Q: The target is a glutaredoxin-like protein from Naumovozyma, or possibly one domain of it.

Target sequence: MIRNLQSISSKVSIRPFSRASILYKISDIRLTLYSKPNCGLCEEAKEIIQEDILSQEKFKRYKVKLKIVNIDDLKNKKWWIKYCFDVPVLHIENESKKGQLERVFHKMDEKEILDKIEKMR

Starting minibinder: NKKKLIRLMIKVIEDILKNLDTSEDLEALFDEASDVFRKASENGGAQASFKELSEDERDILAKFADGKVDKKDRKELKKVLKKILKLLEKEL

Folding the sequences together gives this model.
Amino acid sequence: MIRNLQSISSKVSIRPFSRASILYKISDIRLTLYSKPNCGLCEEAKEIIQEDILSQEKFKRYKVKLKIVNIDDLKNKKWWIKYCFDVPVLHIENESKKGQLERVFHKMDEKEILDKIEKMR
Amino acid sequence: NKKKLIRLMIKVIEDILKNLDTSEDLEALFDEASDVFRKASENGGAQASFKELSEDERDILAKFADGKVDKKDRKELKKVLKKILKLLEKEL
């Protein structure tokens, strides 16, 4: 019966890596802003994301960047069809969780974006 | 002229519907229409019609723009194009 106590302690030794380091890394977050020229809300969204969110230490440390897509560019015609009346649109994705997508539309709010990033984790 | 753009959009969509089943290059078919769609959106002529579309209906149009419409998608694309025609006709 003594082996059970020692054996349980050894076997309950931990799998923290699956929870902590790989699935929830900030470095896997991808931010894409669908925008167009001459769009005041698009410029406001850019400022909030770059100056208020990506300035935070965790995003700087992991070099999280904002990709900007100009939907008026002819190569982006599917995004024009999808978002031409809704820009700005922010996509929040996690490369480790393919198919998971959060979106923020129109007037951007820092708290909403941060909450959705946490939801991706 | 807003109504003139709407009539042009209707004609373009009707031409797409005529050629949809026989075209080998759906992306080229969309590209011929794209300038008209962009001009209409800038002048507000089709804005209400596009706002009536669901996200799934817009996703079908986005597949059309990429030429990625399979056989099942062609049925849905026809439904969306016919819906747009009906909405555009109300704006005349």

Where does the binder sit?

A: On a helical stretch of the target carrying Lys77, Lys78, Trp80, Ile81 and Lys82, and on the following loop with Phe85. The site mixes exposed hydrophobic side chains with positive charges, and the binder meets it with its second, third and fourth helices. All structures and binding outcomes here come from computation, not measurement.

Q: Each change is made on the parent, the best design so far. In the starting binder's fourth helix, Asp66 packs against the target's Lys78 and forms a salt bridge with it. Does Asp66Glu make the binder stickier?

A: Yes, it is predicted to be stickier, and this design becomes the parent. Glu66 still lies against Lys78, though without the salt bridge, while the binder's Arg58 gains one with the target's Asp86. The longer acid may let the helix settle more favorably.

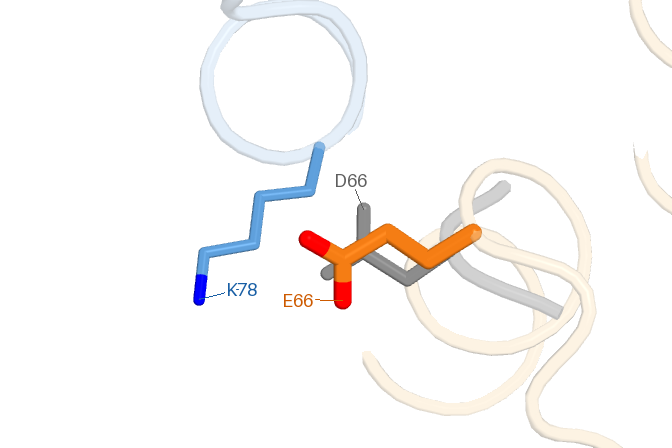
Asp66Glu beside Lys78, with the old side chain in gray, the new one in orange and target residues in blue. Here and below, any dashes link polar atoms that lie close in one sampled model; the text counts only contacts that most of the models share.

Q: Phe37, in the binder's second helix, rests on the target's Trp80. How does Phe37Asp alter recognition?

A: Predicted recognition worsens sharply, and no reliable bound arrangement emerges. A small charged group is probably a poor substitute for an aromatic ring against tryptophan. Phe37 stays.

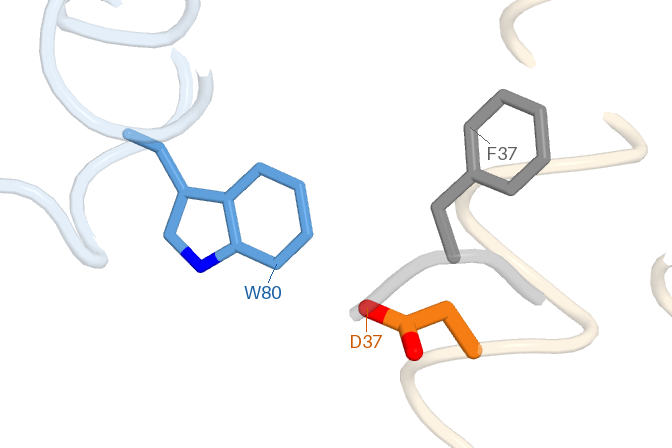
Phe37Asp near the target's Trp80, with the variant laid onto the parent's pose.

Q: Gln47, in the binder's third helix, touches the target's Phe85. Is the Gln47Leu design a poorer binder than the parent?

A: No, it is predicted to be equivalent, so the parent stands. Leu47 reaches both Trp80 and Phe85, but the binder's Ser41 leaves Phe85. The binder's Arg58 also trades its bonds to the target's Asp86 and Lys82 backbone for contacts with Phe85 and the Ile81 backbone. Gains and losses seem to cancel.

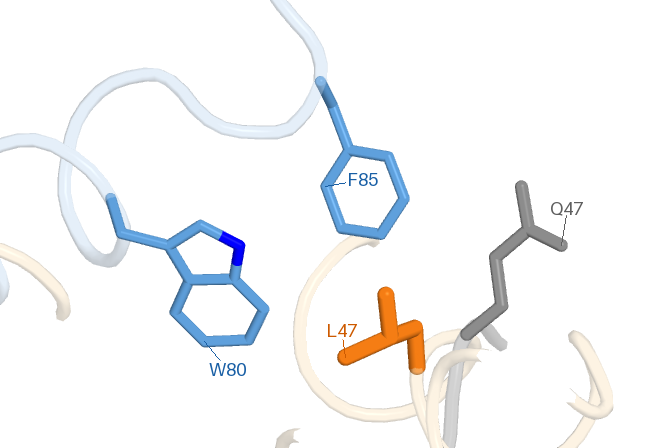
Gln47Leu with the target's Trp80 and Phe85, the old binder laid onto the new pose.

Q: Ala46, in a binder loop, has no consistent contact with the target. Does Ala46Met make the binder stickier?

A: No, it is predicted to be about equally sticky, and the change is not kept. Met46 reaches the target's Phe85, and the binder's Phe50 picks up the target's Cys84. Phe85 already has several neighbors, so another may add little.

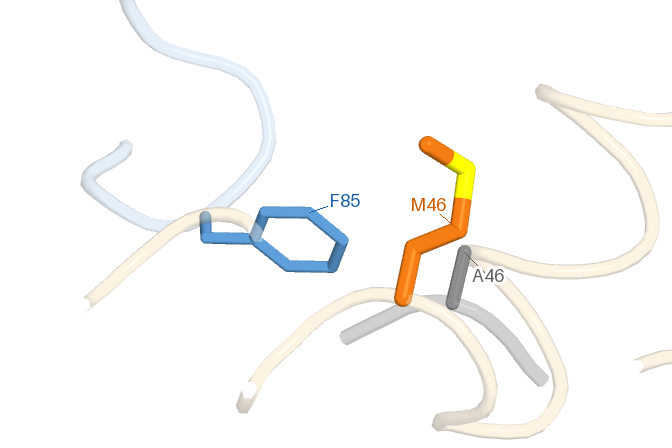
Ala46Met beside the target's Phe85.

Q: The binder's Ser41, in the second helix, touches the target's Trp80 and Phe85, and its Gln47 touches Phe85. How does Ser41Glu/Gln47Lys alter recognition?

A: Predicted recognition improves, making this the new parent. Glu41 keeps both aromatic contacts, adds the target's Cys84 and forms a salt bridge with the target's Lys36. Lys47 stays on Phe85. Long side chains can lay their carbons against rings while their charged tips reach beyond, which may help here, though neither change can be credited alone.

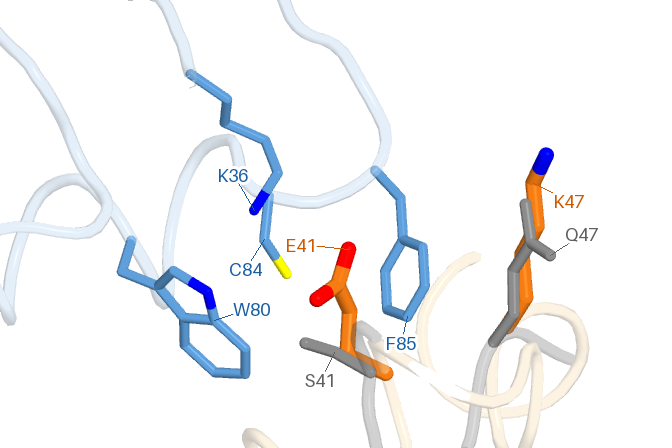
Ser41Glu/Gln47Lys among the target's Lys36, Trp80, Cys84 and Phe85.

Q: The parent's Glu66 lies against the target's Lys78. Is the reversal, Glu66Asp, a poorer binder?

A: Yes, a poorer binder in the prediction, so Glu66 stays. Asp66 restores the salt bridge with Lys78, yet the binder's Glu41 loses touch with the target's Cys84. Glutamate is again preferred, suggesting that reach and overall fit matter more than that particular bridge.

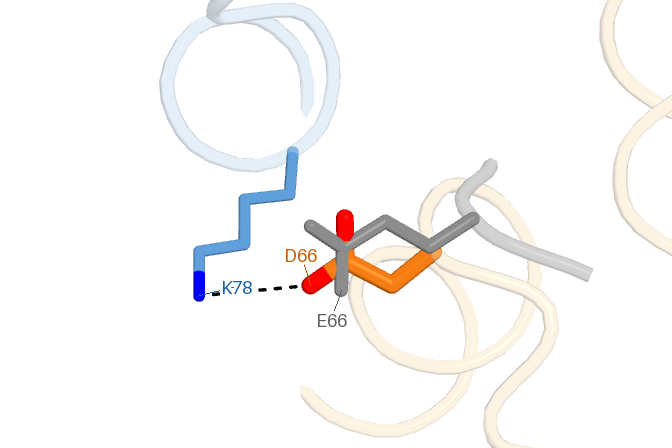
Glu66Asp next to the target's Lys78.

Q: Does Glu66Lys, at that same contact with the target's Lys78, make the binder stickier?

A: No, it is predicted to be far less sticky and is dropped. Lys66 still touches Lys78, and the binder's Lys51 gains a hydrogen bond to the backbone of the target's Phe85. Placing like charges together probably costs more than that bond returns.

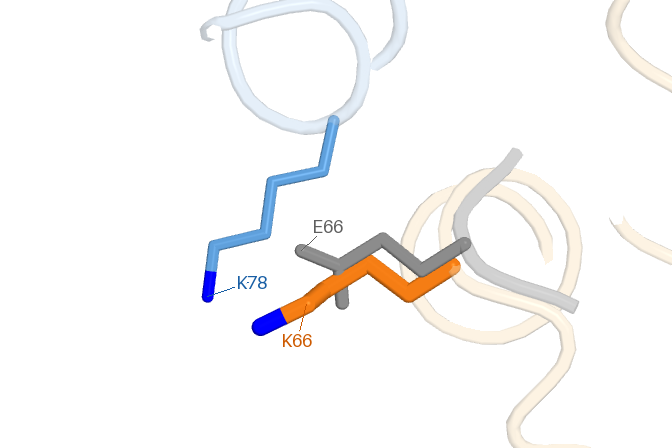
Glu66Lys next to the target's Lys78.

Q: In the binder's fourth helix, Leu61 sits on the target's Ile81, and Glu66 on its Lys78. How does Leu61Tyr/Glu66Tyr alter recognition?

A: Predicted recognition becomes much worse, with no dependable placement of the binder, so the parent stands. Tyrosine may be too bulky against Ile81, and position 66 loses its negative charge. Either or both could be responsible.

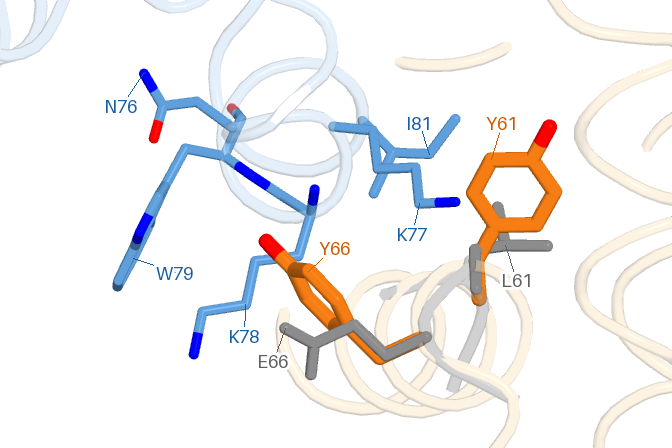
Leu61Tyr/Glu66Tyr laid onto the parent's pose, near the target's Asn76, Lys77, Lys78, Trp79 and Ile81.

Q: In the binder's second helix, Glu27 packs and pairs with the target's Lys77, while Glu41 pairs with Lys36 and touches Trp80, Cys84 and Phe85. Is Glu27Ser/Glu41Asp a poorer binder than the parent?

A: Yes, it is predicted to be far poorer, without a convincing complex, and is set aside. Serine cannot form a salt bridge, and aspartate may be too short to get past the rings to Lys36. The two effects cannot be separated.

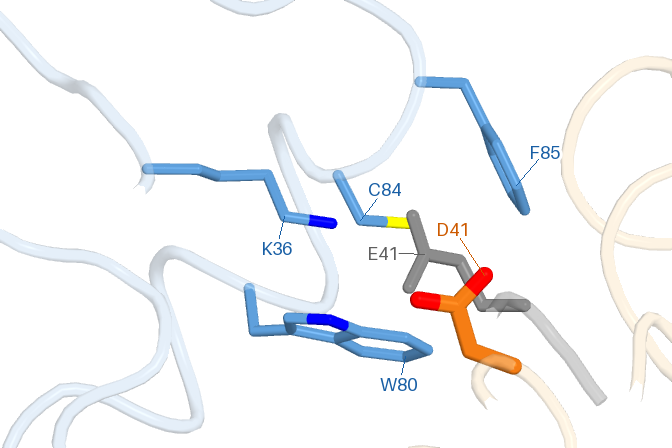
The Glu41Asp change with the target's Lys36, Trp80, Cys84 and Phe85.

Q: The binder's Arg38, also in the second helix, hydrogen-bonds to the backbone of the target's Asp72 and lies against Leu74 and Trp80. Does Arg38Gln make the binder stickier?

A: No, it is expected to be much less sticky, and its position on the target becomes uncertain. Glutamine can donate hydrogen bonds, but it is shorter and neutral, so it probably cannot both cover Trp80 and reach Asp72. Arg38 stays.

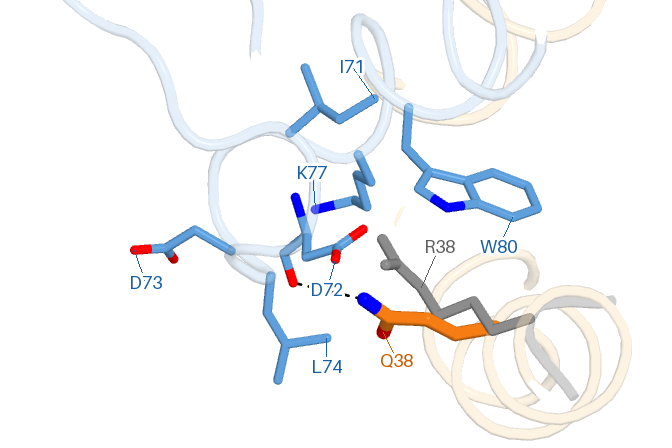
Arg38Gln near the target's Ile71, Asp72, Asp73, Leu74, Lys77 and Trp80.

Q: Asp31, in the same binder helix, forms a salt bridge with the target's Lys77. How does Asp31Ser alter recognition?

A: Predicted recognition worsens greatly, so Asp31 stays. Ser31 only grazes Lys77, the binder's Glu27 stops packing against that lysine, and its Glu41 leaves the target's Cys84. The binder's Arg38 gains contacts with the target's Ile71 and Asp72, including a salt bridge, but these apparently cannot make up for the missing acid.

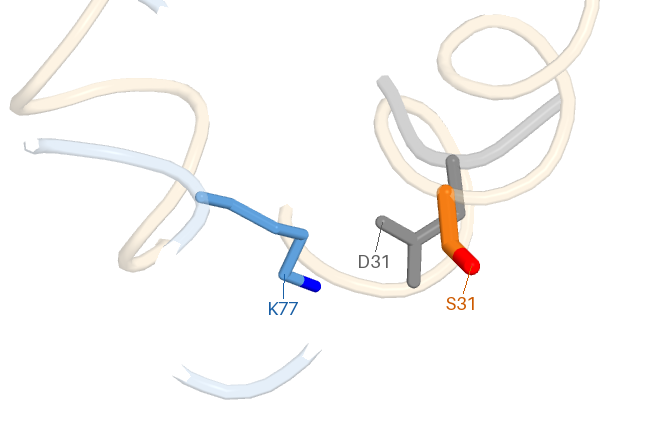
Asp31Ser beside the target's Lys77.

Q: Is Asp31Ile, replacing that same partner of the target's Lys77, a poorer binder than the parent?

A: Yes, far poorer by prediction, with no trustworthy bound structure, and it is not kept. Neither a small polar residue nor a hydrophobic one stands in for aspartate, which points to the negative charge as what matters.

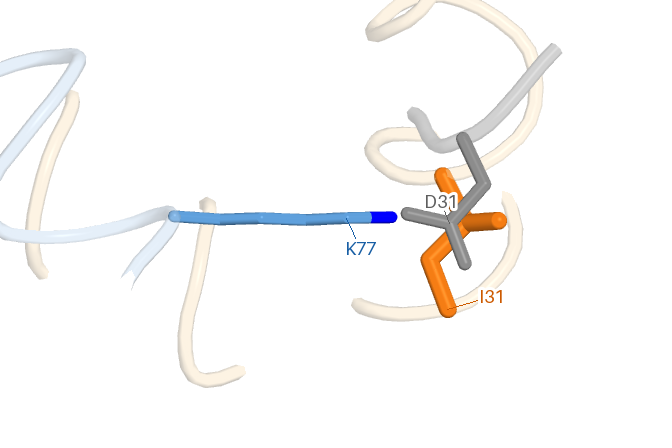
Asp31Ile beside the target's Lys77.

Q: Glu55, in the binder's fourth helix, forms a salt bridge with the target's Arg103. Does Glu55Met make the binder stickier?

A: Yes, it is predicted to be stickier and becomes the parent. Met55 gives up the bridge and settles against the target's Tyr83 and Phe105, while the binder's Arg38 loses contact with the target's Leu74. Covering those rings with a flexible, nonpolar side chain is probably worth more than the charge pair.

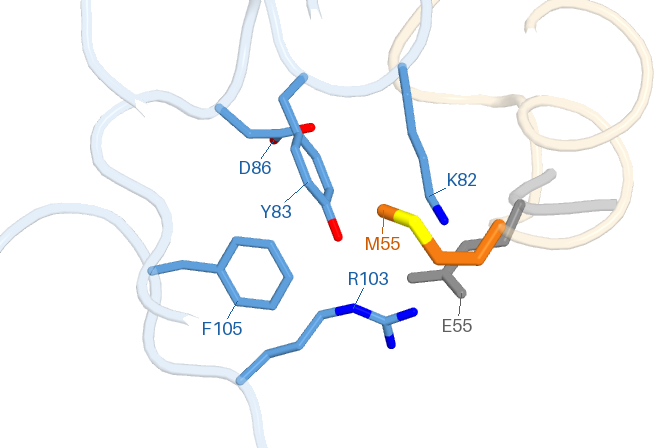
Glu55Met among the target's Lys82, Tyr83, Asp86, Arg103 and Phe105.

Q: The parent's Arg38 bonds to the target's Asp72 backbone and rests on Trp80, and its Phe50, in the third helix, rests on Phe85. How does Arg38Leu/Phe50Ala alter recognition?

A: Predicted recognition falls steeply and no clear binding mode remains, so the parent stands. Leucine's side chain cannot make the hydrogen bond, and alanine removes a ring from beside Phe85. Since replacing Arg38 alone can do comparable harm, this says little about Phe50.

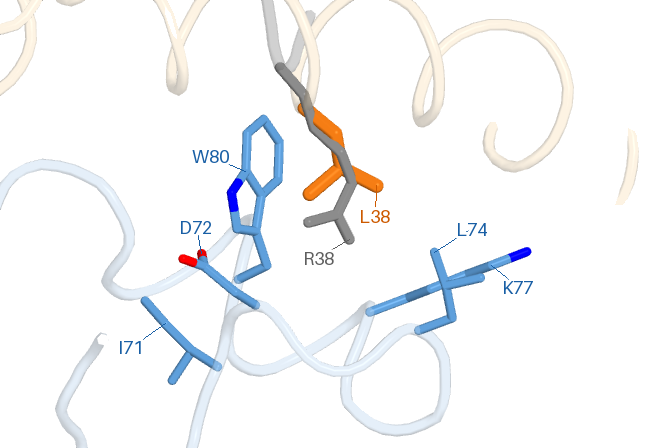
The Arg38Leu change near the target's Ile71, Asp72, Leu74, Lys77 and Trp80.

Q: The binder's Asp31 pairs with the target's Lys77, and its Phe37 sits on Trp80. Is Asp31Tyr/Phe37Arg a poorer binder than the parent?

A: Yes, it is predicted to be much poorer, with no credible docking, and is dropped. It removes an acid and puts positive charge at a hydrophobic contact near the target's lysines. Both positions are sensitive to single changes, so both may contribute.

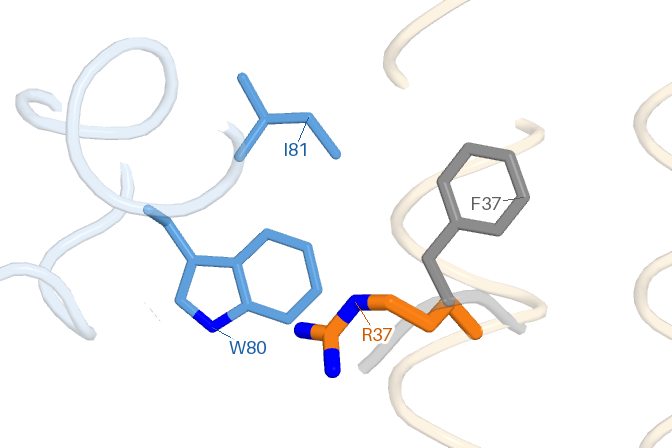
The Phe37Arg change near the target's Trp80 and Ile81, with the variant laid onto the parent's pose.

Q: The binder's Glu41 spans the target's Lys36, Trp80, Cys84 and Phe85, and its Leu61 touches Ile81. Does Glu41Asp/Leu61Ile make the binder stickier?

A: No, the prediction is far less sticky, with no settled placement, so the parent stands. Both changes are chemically modest, but aspartate shortens the reach and isoleucine branches closer to the helix backbone. Both designs containing Asp41 fare badly, which casts suspicion on it without isolating it.

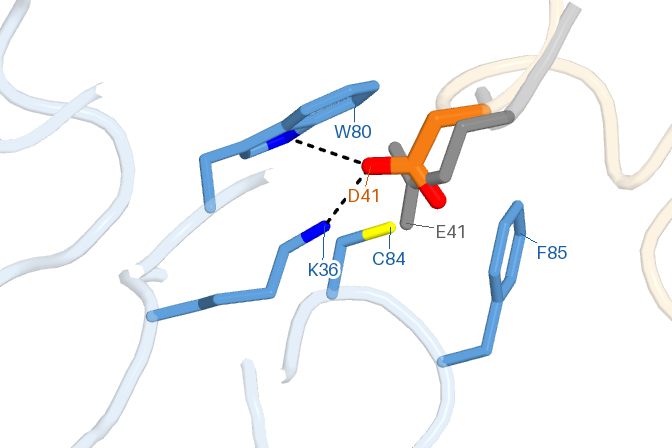
The Glu41Asp change beside the target's Lys36, Trp80, Cys84 and Phe85.

Q: How does Arg38Asp, at the binder's contact with the target's Asp72 backbone and Trp80, alter recognition?

A: Predicted recognition worsens drastically, and the bound arrangement is again unreliable. Aspartate is short, cannot donate the hydrogen bond when charged, and may be repelled by Asp72. Arg38 stays.

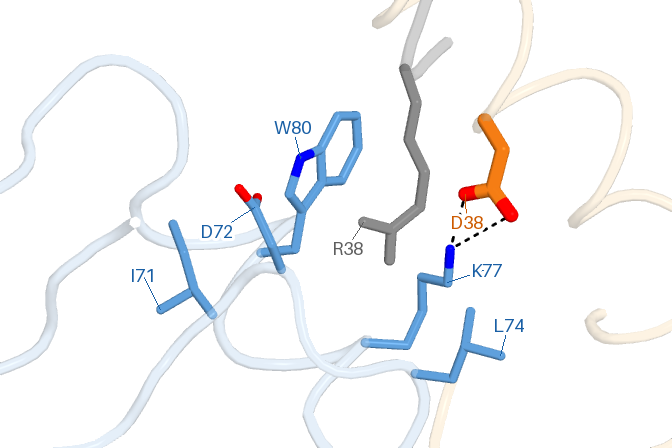
Arg38Asp near the target's Ile71, Asp72, Leu74, Lys77 and Trp80.

Q: Which design is best overall?

A: The one carrying Ser41Glu/Gln47Lys/Glu55Met/Asp66Glu. It is predicted to bind far better than the starting design, with a confidently modelled interface in which Glu66 now also forms a salt bridge with the target's Lys78.

Its sequence: NKKKLIRLMIKVIEDILKNLDTSEDLEALFDEASDVFRKAEENGGAKASFKELSMDERDILAKFAEGKVDKKDRKELKKVLKKILKLLEKEL

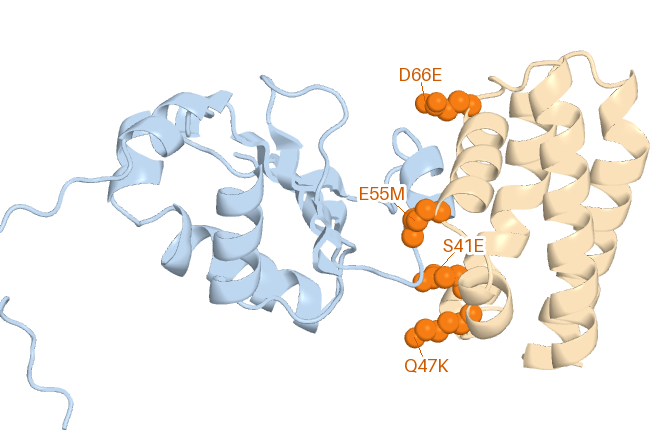
The final complex, with the target in pale blue, the binder in pale orange and side chains that differ from the start as orange spheres.

Q: What does this target want from a binder?

A: The predictions favor hydrophobic cover for its exposed rings and acids facing its lysines. On the binder, that means aromatic Phe37 against Trp80, nonpolar Met55 against Tyr83 and Phe105, Asp31 at Lys77, and glutamate rather than aspartate at position 66 beside Lys78. They also favor the long hydrogen-bond donor Arg38, spanning Trp80 and the Asp72 backbone.

Support is less direct for the binder's Glu41 at Lys36, Glu27 at Lys77, Leu61 on Ile81, and Lys47 and Phe50 on Phe85, since the designs that gain or lose there carry paired changes.

The predictions disfavor removing the acid at 31, shortening Arg38, putting a charge at 37 or facing Lys78 with another lysine. Extra hydrophobic contact at 46 or 47 brings no clear predicted gain.